The target is a DUF6036 domain-containing protein from Amylolactobacillus. Its site combines strands, helices and loops, with hydrophobic and acidic side chains among them, and the binder is a 72-residue minibinder with two helices. Every structure and every effect on binding described here is computed, and none is measured.

Target sequence: MEYIKLFDSLNKKLARENLELDIHCVGGFVLEYYGLKATSDIDAFYESNEKIDRLIDEVGNEYGVGTNSSPWLNNSIQNIISNNNLDQETTIYAGTNLTVNIASLETIFEDKIVSSRVKDREDIKELMIALNKHDLASIMKIYEYSDGTTDPAVIVEAYINAFGRGSFDEQVRDNPELKRYLI

Starting binder: KRSRFREKLRRLRELRKAFREVLPEVLDLVREVGKSLGFSDRQIRYIVKFVKKELHEVYKRAAKELARRDRQ

The two are predicted to dock like this:
């Protein structure tokens, strides 16, 4: 995994500065870890400061990944409302000073359903297949946790792409209330 | 020894869980009251959407405040 080199370098720099860091990865990197997608950066939740940010930039410069304006490791704490479940995390790296955890695919799926961004259509489809999410009514219950500002059409499109129009028609027949999401 | 940050994440997850338990109950109540007052299905959907948005704003403020406190 290309990111092991980045984690090793960051771990060594943290040790040199007598710092510790525990990161909780979300988003596209989790999909890459499970072989569903390639990504260019890592979004994670972690406690950051100027020294941590400088070490992240140093690692990026050493390996030619990311830029100062688009780092290879990003603190997504401002988006904490799409929380991961720490009890379902997997530790994928454990150095002396750096621990890297990833969210479950289920958590990533729920986050993407709640946000329902058009750019995430392919990711939602791949997650539906990987997690066997063929019960559209259950998926739309997750969507109901959104603030309602995004159009659920991307979920319907992803479902049809994953399981076909016939499966979708059966879901609507079995639960007519799903028709409200077709507009 | 767990980090302070890991505890912050756990507390934020607890807040999200509580919000997700309460949200459907409030929305169901809004639907019931709307029907008893004679509102149409379209009117009830509009009111439900408004209430959902307002509850999310409250949740977002609480989550941001909880996330901010451990930076101090």
């Amino acid at each position: 995994m290309e990111y092991i080199k980045l984690f090793d370098s960051l771990n060594k720099k943290l040790a040199r500065e007598n710092l510790e860091l525990d990161i909780h990865c979300v988003g596209g990197f989790v999909l890459e870890y499970y072989g569903l997608k390639a990504t260019s950066d890592i979004d994670a939740f972690y406690e950051s400061n100027e020294k941590i940010d400088r070490l992240i930039d140093e690692v990026g410069n050493e390996y030619g990944v990311g830029t100062n304006s688009s780092p290879w490791l990003n603190n997504s704490i401002q988006n904490i409302i799409s929380n991961n479940n720490l009890d379902q995390e997997t530790t994928i790296y454990a150095g002396t000073n750096l621990t890297v955890n990833i969210a479950s695919l289920e958590t990533i799926f729920e986050d993407k359903i709640v946000s329902s961004r058009v750019k995430d259509r392919e990711d939602i489809k791949e997650l539906m297949i990987a997690l066997n999410k063929h019960d559209l009514a259950s998926i739309m219950k997750i969507y109901e946790y959104s603030d309602g500002t995004t159009d659920p059409a991307v979920i319907v499109e992803a479902y049809i792409n994953a399981f076909g129009r016939g499966s979708f028609d059966e879901q609507v027949r079995d639960n007519p209330e799903l028709k409200r999401y077709l507009i | 020894k767990r980090s302070r940050f890991r505890e912050k994440l756990r507390r934020l997850r607890e807040l999200r869980k509580a919000f997700r338990e309460v949200l459907p109950e409030v929305l169901d109540l809004v639907r019931e009251v709307g029907k008893s007052l004679g509102f149409s299905d379209r009117q009830i959907r509009y009111i439900v959407k408004f209430v959902k948005k307002e509850l999310h704003e409250v949740y977002k403020r609480a989550a941001k405040e909880l996330a901010r406190r451990d930076r101090q």

At the outset, the binder's first helix runs from the target's Phe45 and Ile77, past its Asn85, to its Tyr145. The second helix meets the target's Ile81 and the stretch from Glu144 to Asp147. Substitutions always refer to the binder, and the starting design is the first running best.

Round 1 assesses the Arg16Ser variant, whose predicted binding is on par with that of the running best. Arg16, in the first helix, packs against target Asn83 and hydrogen bonds to its backbone, whereas the short serine only grazes Ser82 and Asn83. That hydrogen bond seems dispensable here, and Arg16 stays.

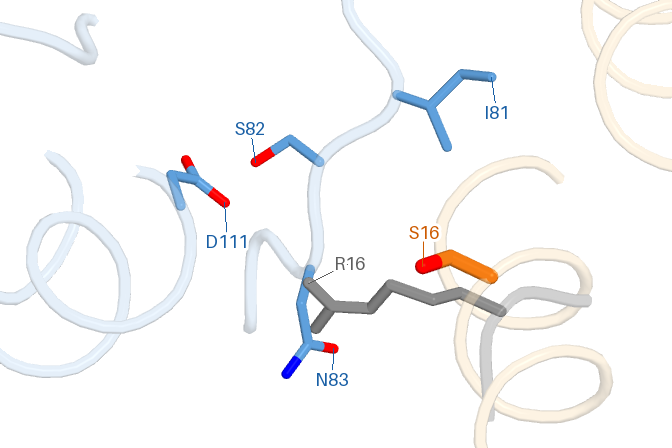
Arg16Ser near target Ile81, Ser82 and Asn83, with the old side chain gray, the new one orange and target residues blue. The close-ups each come from a single predicted structure, whose polar contacts are dashed; the text follows the consensus of the predictions, so the two can differ.

With Asp70Ala, in round 2, the binder is expected to bind much as before. Neither side chain holds a steady target contact from this position late in the second helix. Elsewhere, binder Ala63 gains packing on target Ile81 while Leu9 loses it on target Phe45. The substitution is not kept.

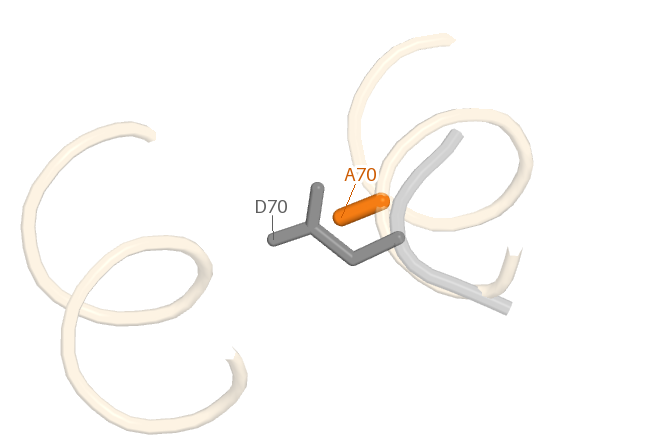
Asp70Ala, with no target residue close enough to be drawn.

Predicted affinity after Phe5Asp/Arg13Tyr/Arg20Leu, in round 3, stands far below that of the running best, and no reliable complex emerges. Beforehand, Phe5 rests on target Phe45, Tyr46, Glu47 and Ile77, Arg13 hydrogen bonds to target Asn85, and Arg20 lies against target Tyr145. A carboxylate in a largely hydrophobic patch beside a glutamate is a plausible cause, but the three effects cannot be separated.

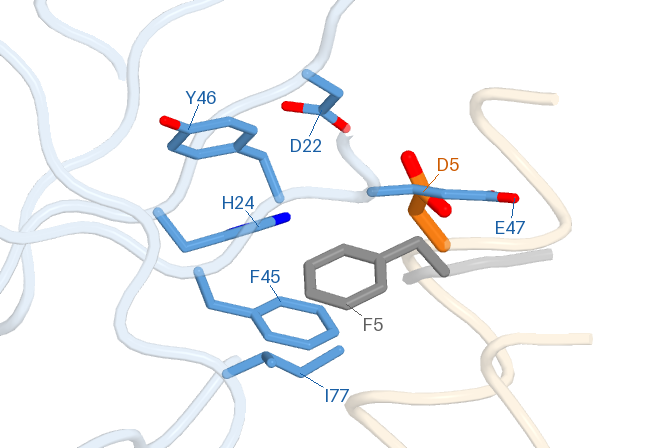
Phe5Asp with target Phe45, Tyr46, Glu47 and Ile77.

Bearing the His56Arg substitution of round 4, the binder is predicted to bind far less strongly and has no dependable placement on the target. His56, in the second helix, hydrogen bonds to the backbone of target Tyr145 and packs on Ser146 and Asp147. Arginine might seem suited to a nearby aspartate, but it is probably too long to reproduce the compact ring's fit.

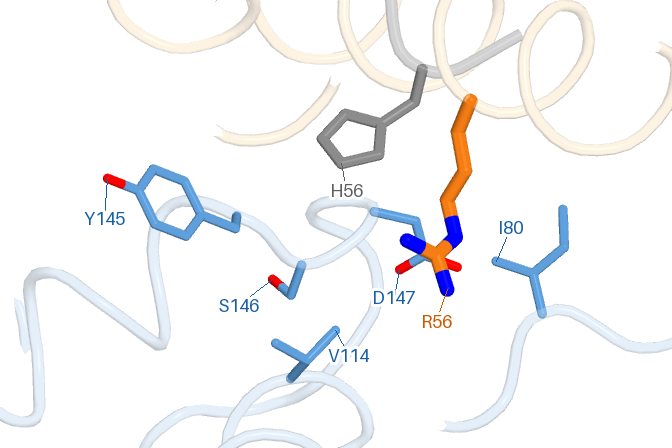
His56Arg with target Tyr145, Ser146 and Asp147.

In round 5, the calculations indicate that Lys60Tyr favors complex formation. Lys60, in the second helix, packs on target Ile81 and forms a salt bridge with Asp147, while the tyrosine merely brushes Asp147. Binder Phe5 trades target Ile77 for Ile80, and Leu9 leaves target His24 for packing and a backbone hydrogen bond with Asn84. The local contacts do not explain the gain, which may come from this reseating of the first helix. Tyr60 is carried forward.

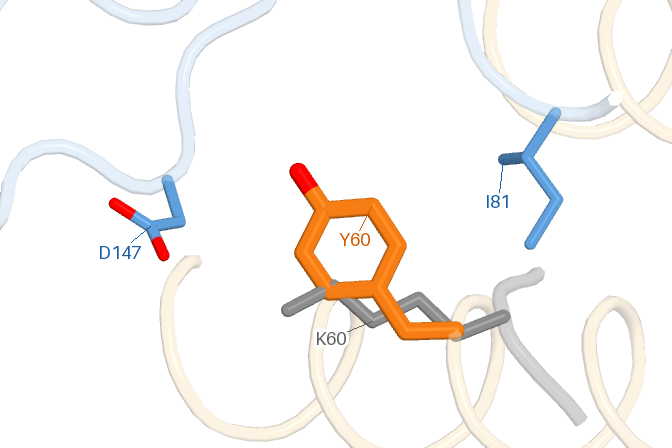
Lys60Tyr with target Ile81 and Asp147.

Round 6 assesses Phe5Leu/Lys49Gln/Arg71Glu, and its predicted binding is weaker than that of the running best. Leu5 keeps target Phe45, Tyr46 and Glu47, adding His24 and a backbone hydrogen bond to Glu47, but loses Ile80. Gln49 sits closer against target Gly148 than the lysine does, and position 71 has no steady partner either way. Binder Leu9 also loses target Phe45, so poorer hydrophobic packing may contribute, though no substitution is isolated.

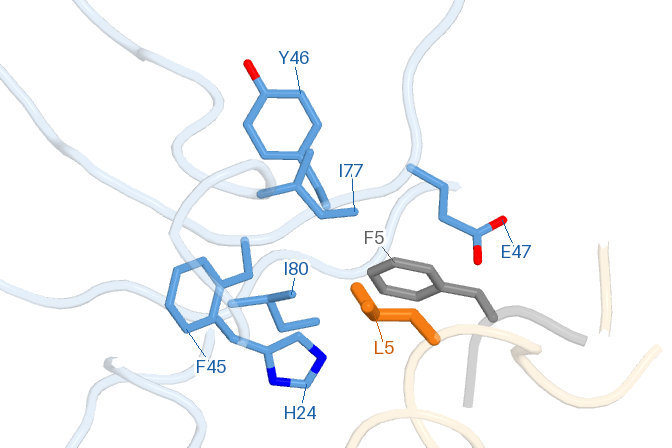
Phe5Leu with target His24, Phe45, Tyr46, Glu47 and Ile80.

With Arg13Lys, in round 7, the binder is expected to bind far less avidly. Arg13 forms a salt bridge with target Asp87 in the running best, and lysine keeps it while adding packing there, so the local contacts offer no explanation. The losses lie along the helix, where Phe5 leaves target Ile80 and Leu9 gives up target Phe45 and its hydrogen bond to Asn84. Arg13 stays.

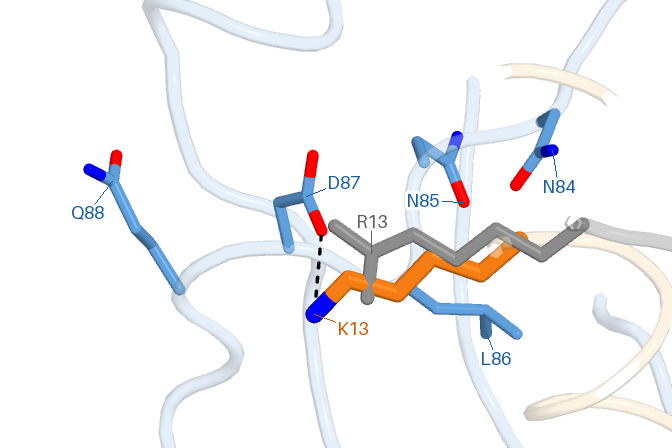
Arg13Lys with target Asn85, Leu86 and Asp87.

Modelled affinity after Phe5Trp/Arg16Lys/Arg68Ala, in round 8, stands about level with that of the running best. Trp5 retains target Tyr46, Glu47 and Ile80 but loses Phe45. Lys16 hydrogen bonds to the backbone of target Ile81 and Ser82, where arginine reaches Ile81, Asn84 and Asn85. Position 68 has no steady contact before or after. A larger hydrophobic ring appears tolerable at position 5 in this company, but nothing is kept.

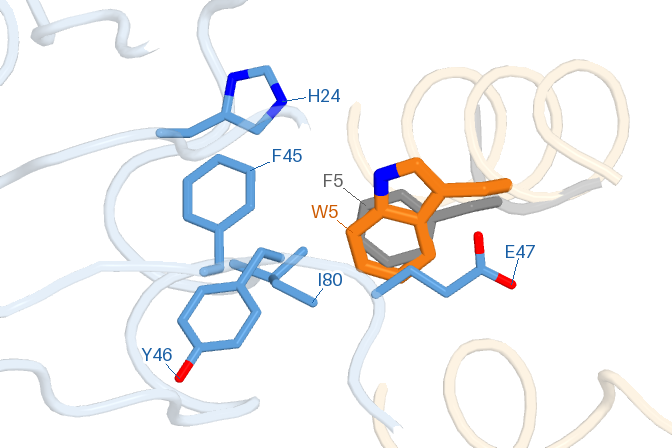
Phe5Trp with target Phe45, Tyr46, Glu47 and Ile80.

Bearing Lys52Tyr, in round 9, the binder is predicted to bind much less strongly, and no credible bound arrangement is found. Lys52, in the second helix, forms a salt bridge with target Glu144 and hydrogen bonds to the backbone of Glu144 and Ser146. A flexible amine suits this cluster of oxygens, and a bulky neutral ring probably cannot take its place.

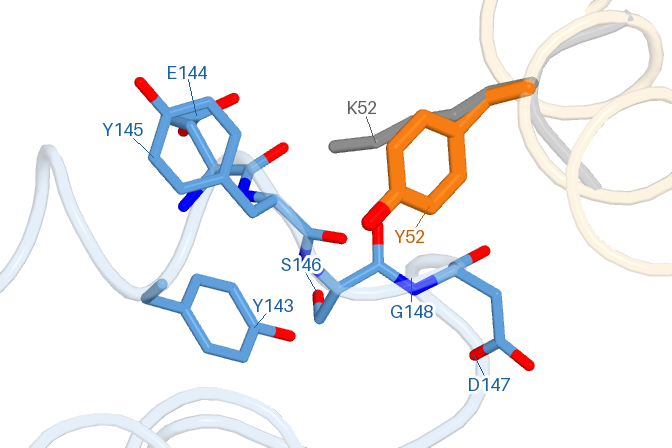
Lys52Tyr, laid onto the earlier design's pose, with target Glu144, Ser146 and Asp147.

For round 10, the calculations indicate that Lys1Ser/Pro24Leu favors complex formation. Neither original residue has a steady target contact. Ser1 lightly touches target Glu47, while Leu24 packs on target Glu144 and Tyr145. Leucine adds nonpolar surface, and removing a proline may steady the first helix, although neither substitution is tested alone. Binder Arg2 also gains contacts with target Asp22 and Asn97, while Lys52 loses its salt bridge to target Glu144. Both substitutions join the running best.

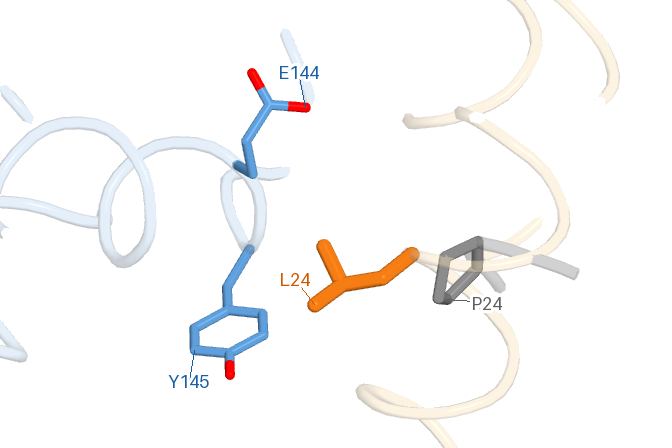
Pro24Leu with target Glu144 and Tyr145.

Round 11 assesses Phe5Met/Leu23Tyr, whose predicted binding is far weaker than that of the running best. Met5 keeps target Phe45, Tyr46 and Glu47 and exchanges His24 for Ile77. Tyr23 packs on target Tyr145, as leucine does, and adds a hydrogen bond to the Ser146 backbone. However, binder Arg2 loses its salt bridge to target Asp22 and Lys52 its packing on target Glu144. Either substitution could be unsettling the fit.

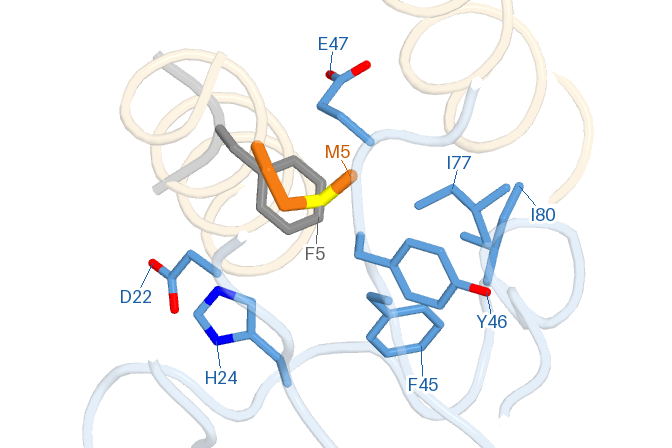
Phe5Met with target His24, Phe45, Tyr46, Glu47 and Ile77.

With Arg31Ile, in round 12, the binder is expected to bind far less avidly. Arg31, in the first helix, packs on target Arg180 despite their like charges and forms a salt bridge with Glu144. Isoleucine makes no steady contact, and binder Leu24 also loses target Glu144. The arginine's salt bridge and packing apparently outweigh any repulsion, so it stays.

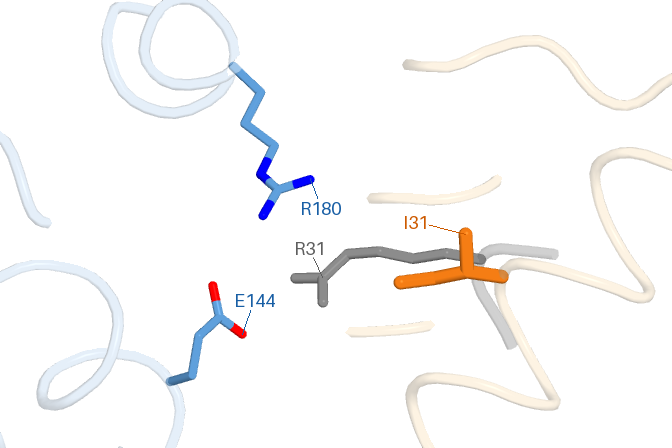
Arg31Ile with target Glu144 and Arg180.

Computed affinity after Arg16Lys, in round 13, stands roughly level with that of the running best. Arginine here hydrogen bonds to the backbone of target Ser82, while lysine only skims the stretch from Ile81 to Asn85. As with serine earlier, losing a hydrogen bond at this position seems to cost little. The running best is unchanged.

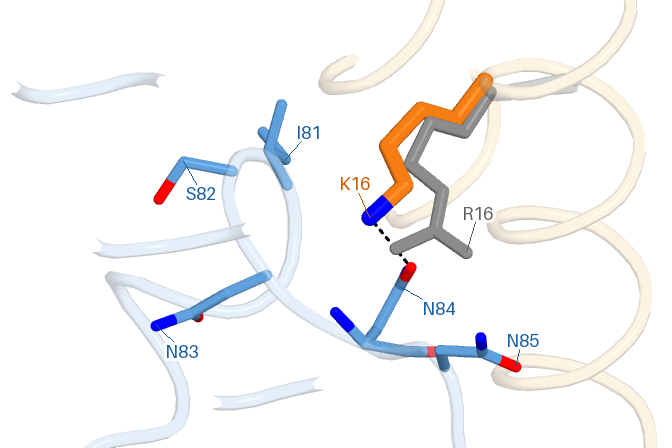
Arg16Lys with target residues Ile81 through Asn85.

Bearing Arg2Pro/Leu27Phe, in round 14, the binder is predicted to bind far less strongly. Arg2 forms salt bridges with target Glu20 and Asp22 and hydrogen bonds to the Asn97 backbone. Proline keeps only the packing on the two acids. Position 27 just grazes target Glu144 with either side chain, yet binder Leu24 and Lys52 both lose their packing on that glutamate. Lost charge pairing and disturbance around target Glu144 are both possible causes.

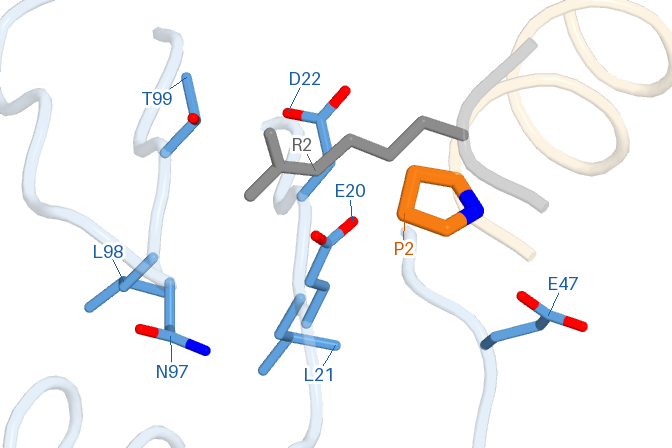
Arg2Pro with target Glu20, Asp22 and Asn97.

In round 15, the calculations indicate that Lys8Tyr/Arg20Lys disfavors complex formation. Lys8, in the first helix, forms a salt bridge with target Glu47, whereas tyrosine finds no steady partner. Lys20 packs on target Tyr145 as arginine does, and binder Leu12 loses target Ile80. The missing salt bridge is the more visible explanation, though lysine may also cover the target's ring less well than a flat guanidinium group.

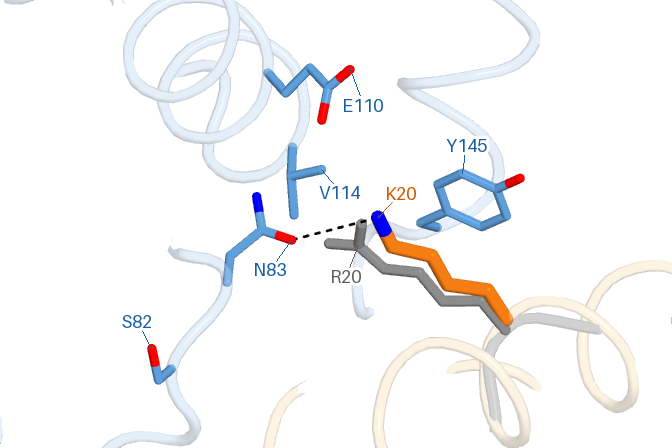
Arg20Lys with target Val114 and Tyr145.

Round 16 assesses Arg13Lys/Arg16Lys/Asp41Leu, and its predicted binding is stronger than that of the running best. Lys13 keeps the salt bridge to target Asp87 and the packing on Asn85 but loses the hydrogen bond to Asn85. Lys16 preserves the hydrogen bond to the target's Ser82 backbone. In the second helix, Asp41 has no steady contact, while Leu41 grazes target Ile183, the chain's last residue. Binder Arg45 gains a hydrogen bond to the backbone of that residue, Tyr60 gains one to target Asp147, and Leu12 packs on target Asn84.

Removing a negative charge near the target's terminal carboxylate could help, but Asp41Leu is never tested alone. On its own, Arg16Lys is neutral in the predictions and Arg13Lys is strongly unfavorable in an earlier design, so the gain can be assigned only to the combination. All three are carried forward.

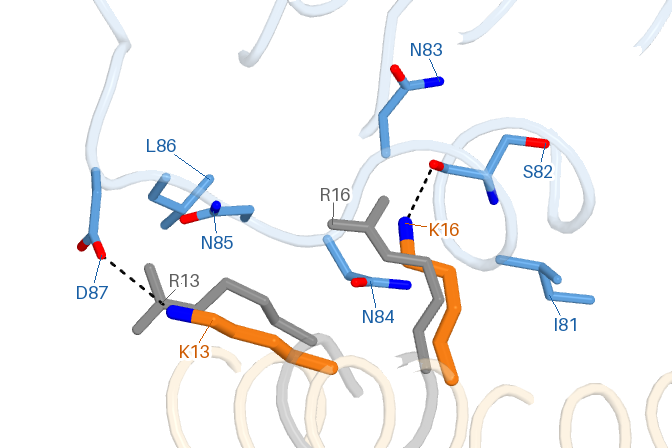
Arg16Lys and Arg13Lys with target Ser82, Asn85 and Asp87.

With Phe5His/Lys52Trp, in round 17, the binder is expected to bind far less avidly, and its position on the target becomes uncertain. Phe5 had packed on target Phe45, Tyr46 and Glu47, while Lys52 had packed on target Glu144, Asp147 and Gly148 and hydrogen bonded to Ser146. Tryptophan at position 52 echoes the tyrosine result, though the more polar histidine at position 5 may share responsibility.

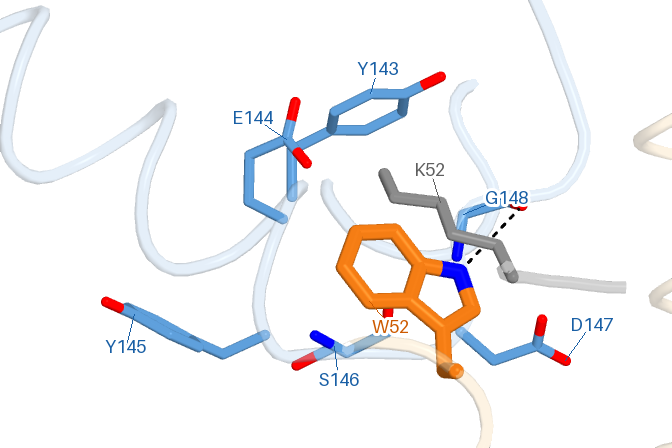
Lys52Trp with target Glu144, Ser146, Asp147 and Gly148.

The overall best is the design from round 16, which carries Lys1Ser/Arg13Lys/Arg16Lys/Pro24Leu/Asp41Leu/Lys60Tyr. It is predicted to bind far better than the starting design, and its interface is modelled with confidence.

Final binder: SRSRFREKLRRLKELKKAFREVLLEVLDLVREVGKSLGFSLRQIRYIVKFVKKELHEVYYRAAKELARRDRQ

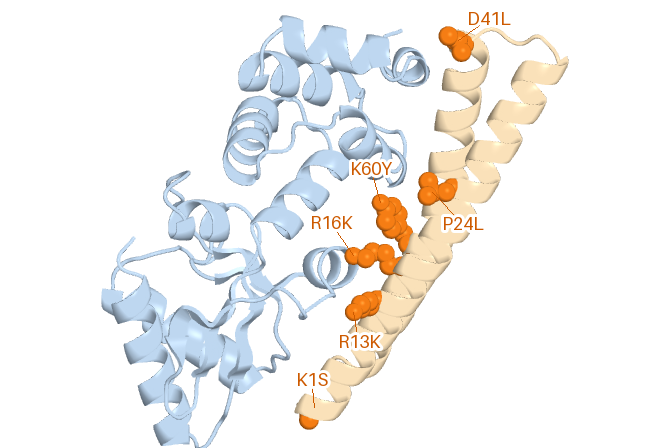
The whole final complex, with the target pale blue, the binder pale orange and side chains that differ from the start as orange spheres.

The predictions favor a first helix with hydrophobic contacts at two places: Phe5 and Leu9 by target Phe45, and Leu23 and Leu24, alongside Arg20, on target Tyr145. Tryptophan appears tolerated at position 5, while aspartate, leucine, methionine and histidine occur only in designs predicted to be weaker, always with other substitutions. Positive side chains suit the target's acids, with binder Arg2 at Glu20 and Asp22, binder Arg31 at Glu144, and a basic residue at position 13 facing Asp87. Whether arginine or lysine serves there depends on context, and position 16 is forgiving.

On the second helix, the predictions favor Lys52 and His56 against the target's Glu144 to Gly148 stretch, Tyr60 beside target Asp147, and, less certainly, leucine at position 41 near target Ile183. The clearest things to avoid are an aromatic ring at position 52, arginine at position 56 and trading Arg31 for a short hydrophobic side chain. Even a conservative substitution needs checking across the whole interface, since it can keep its own contacts while those of its neighbors slip.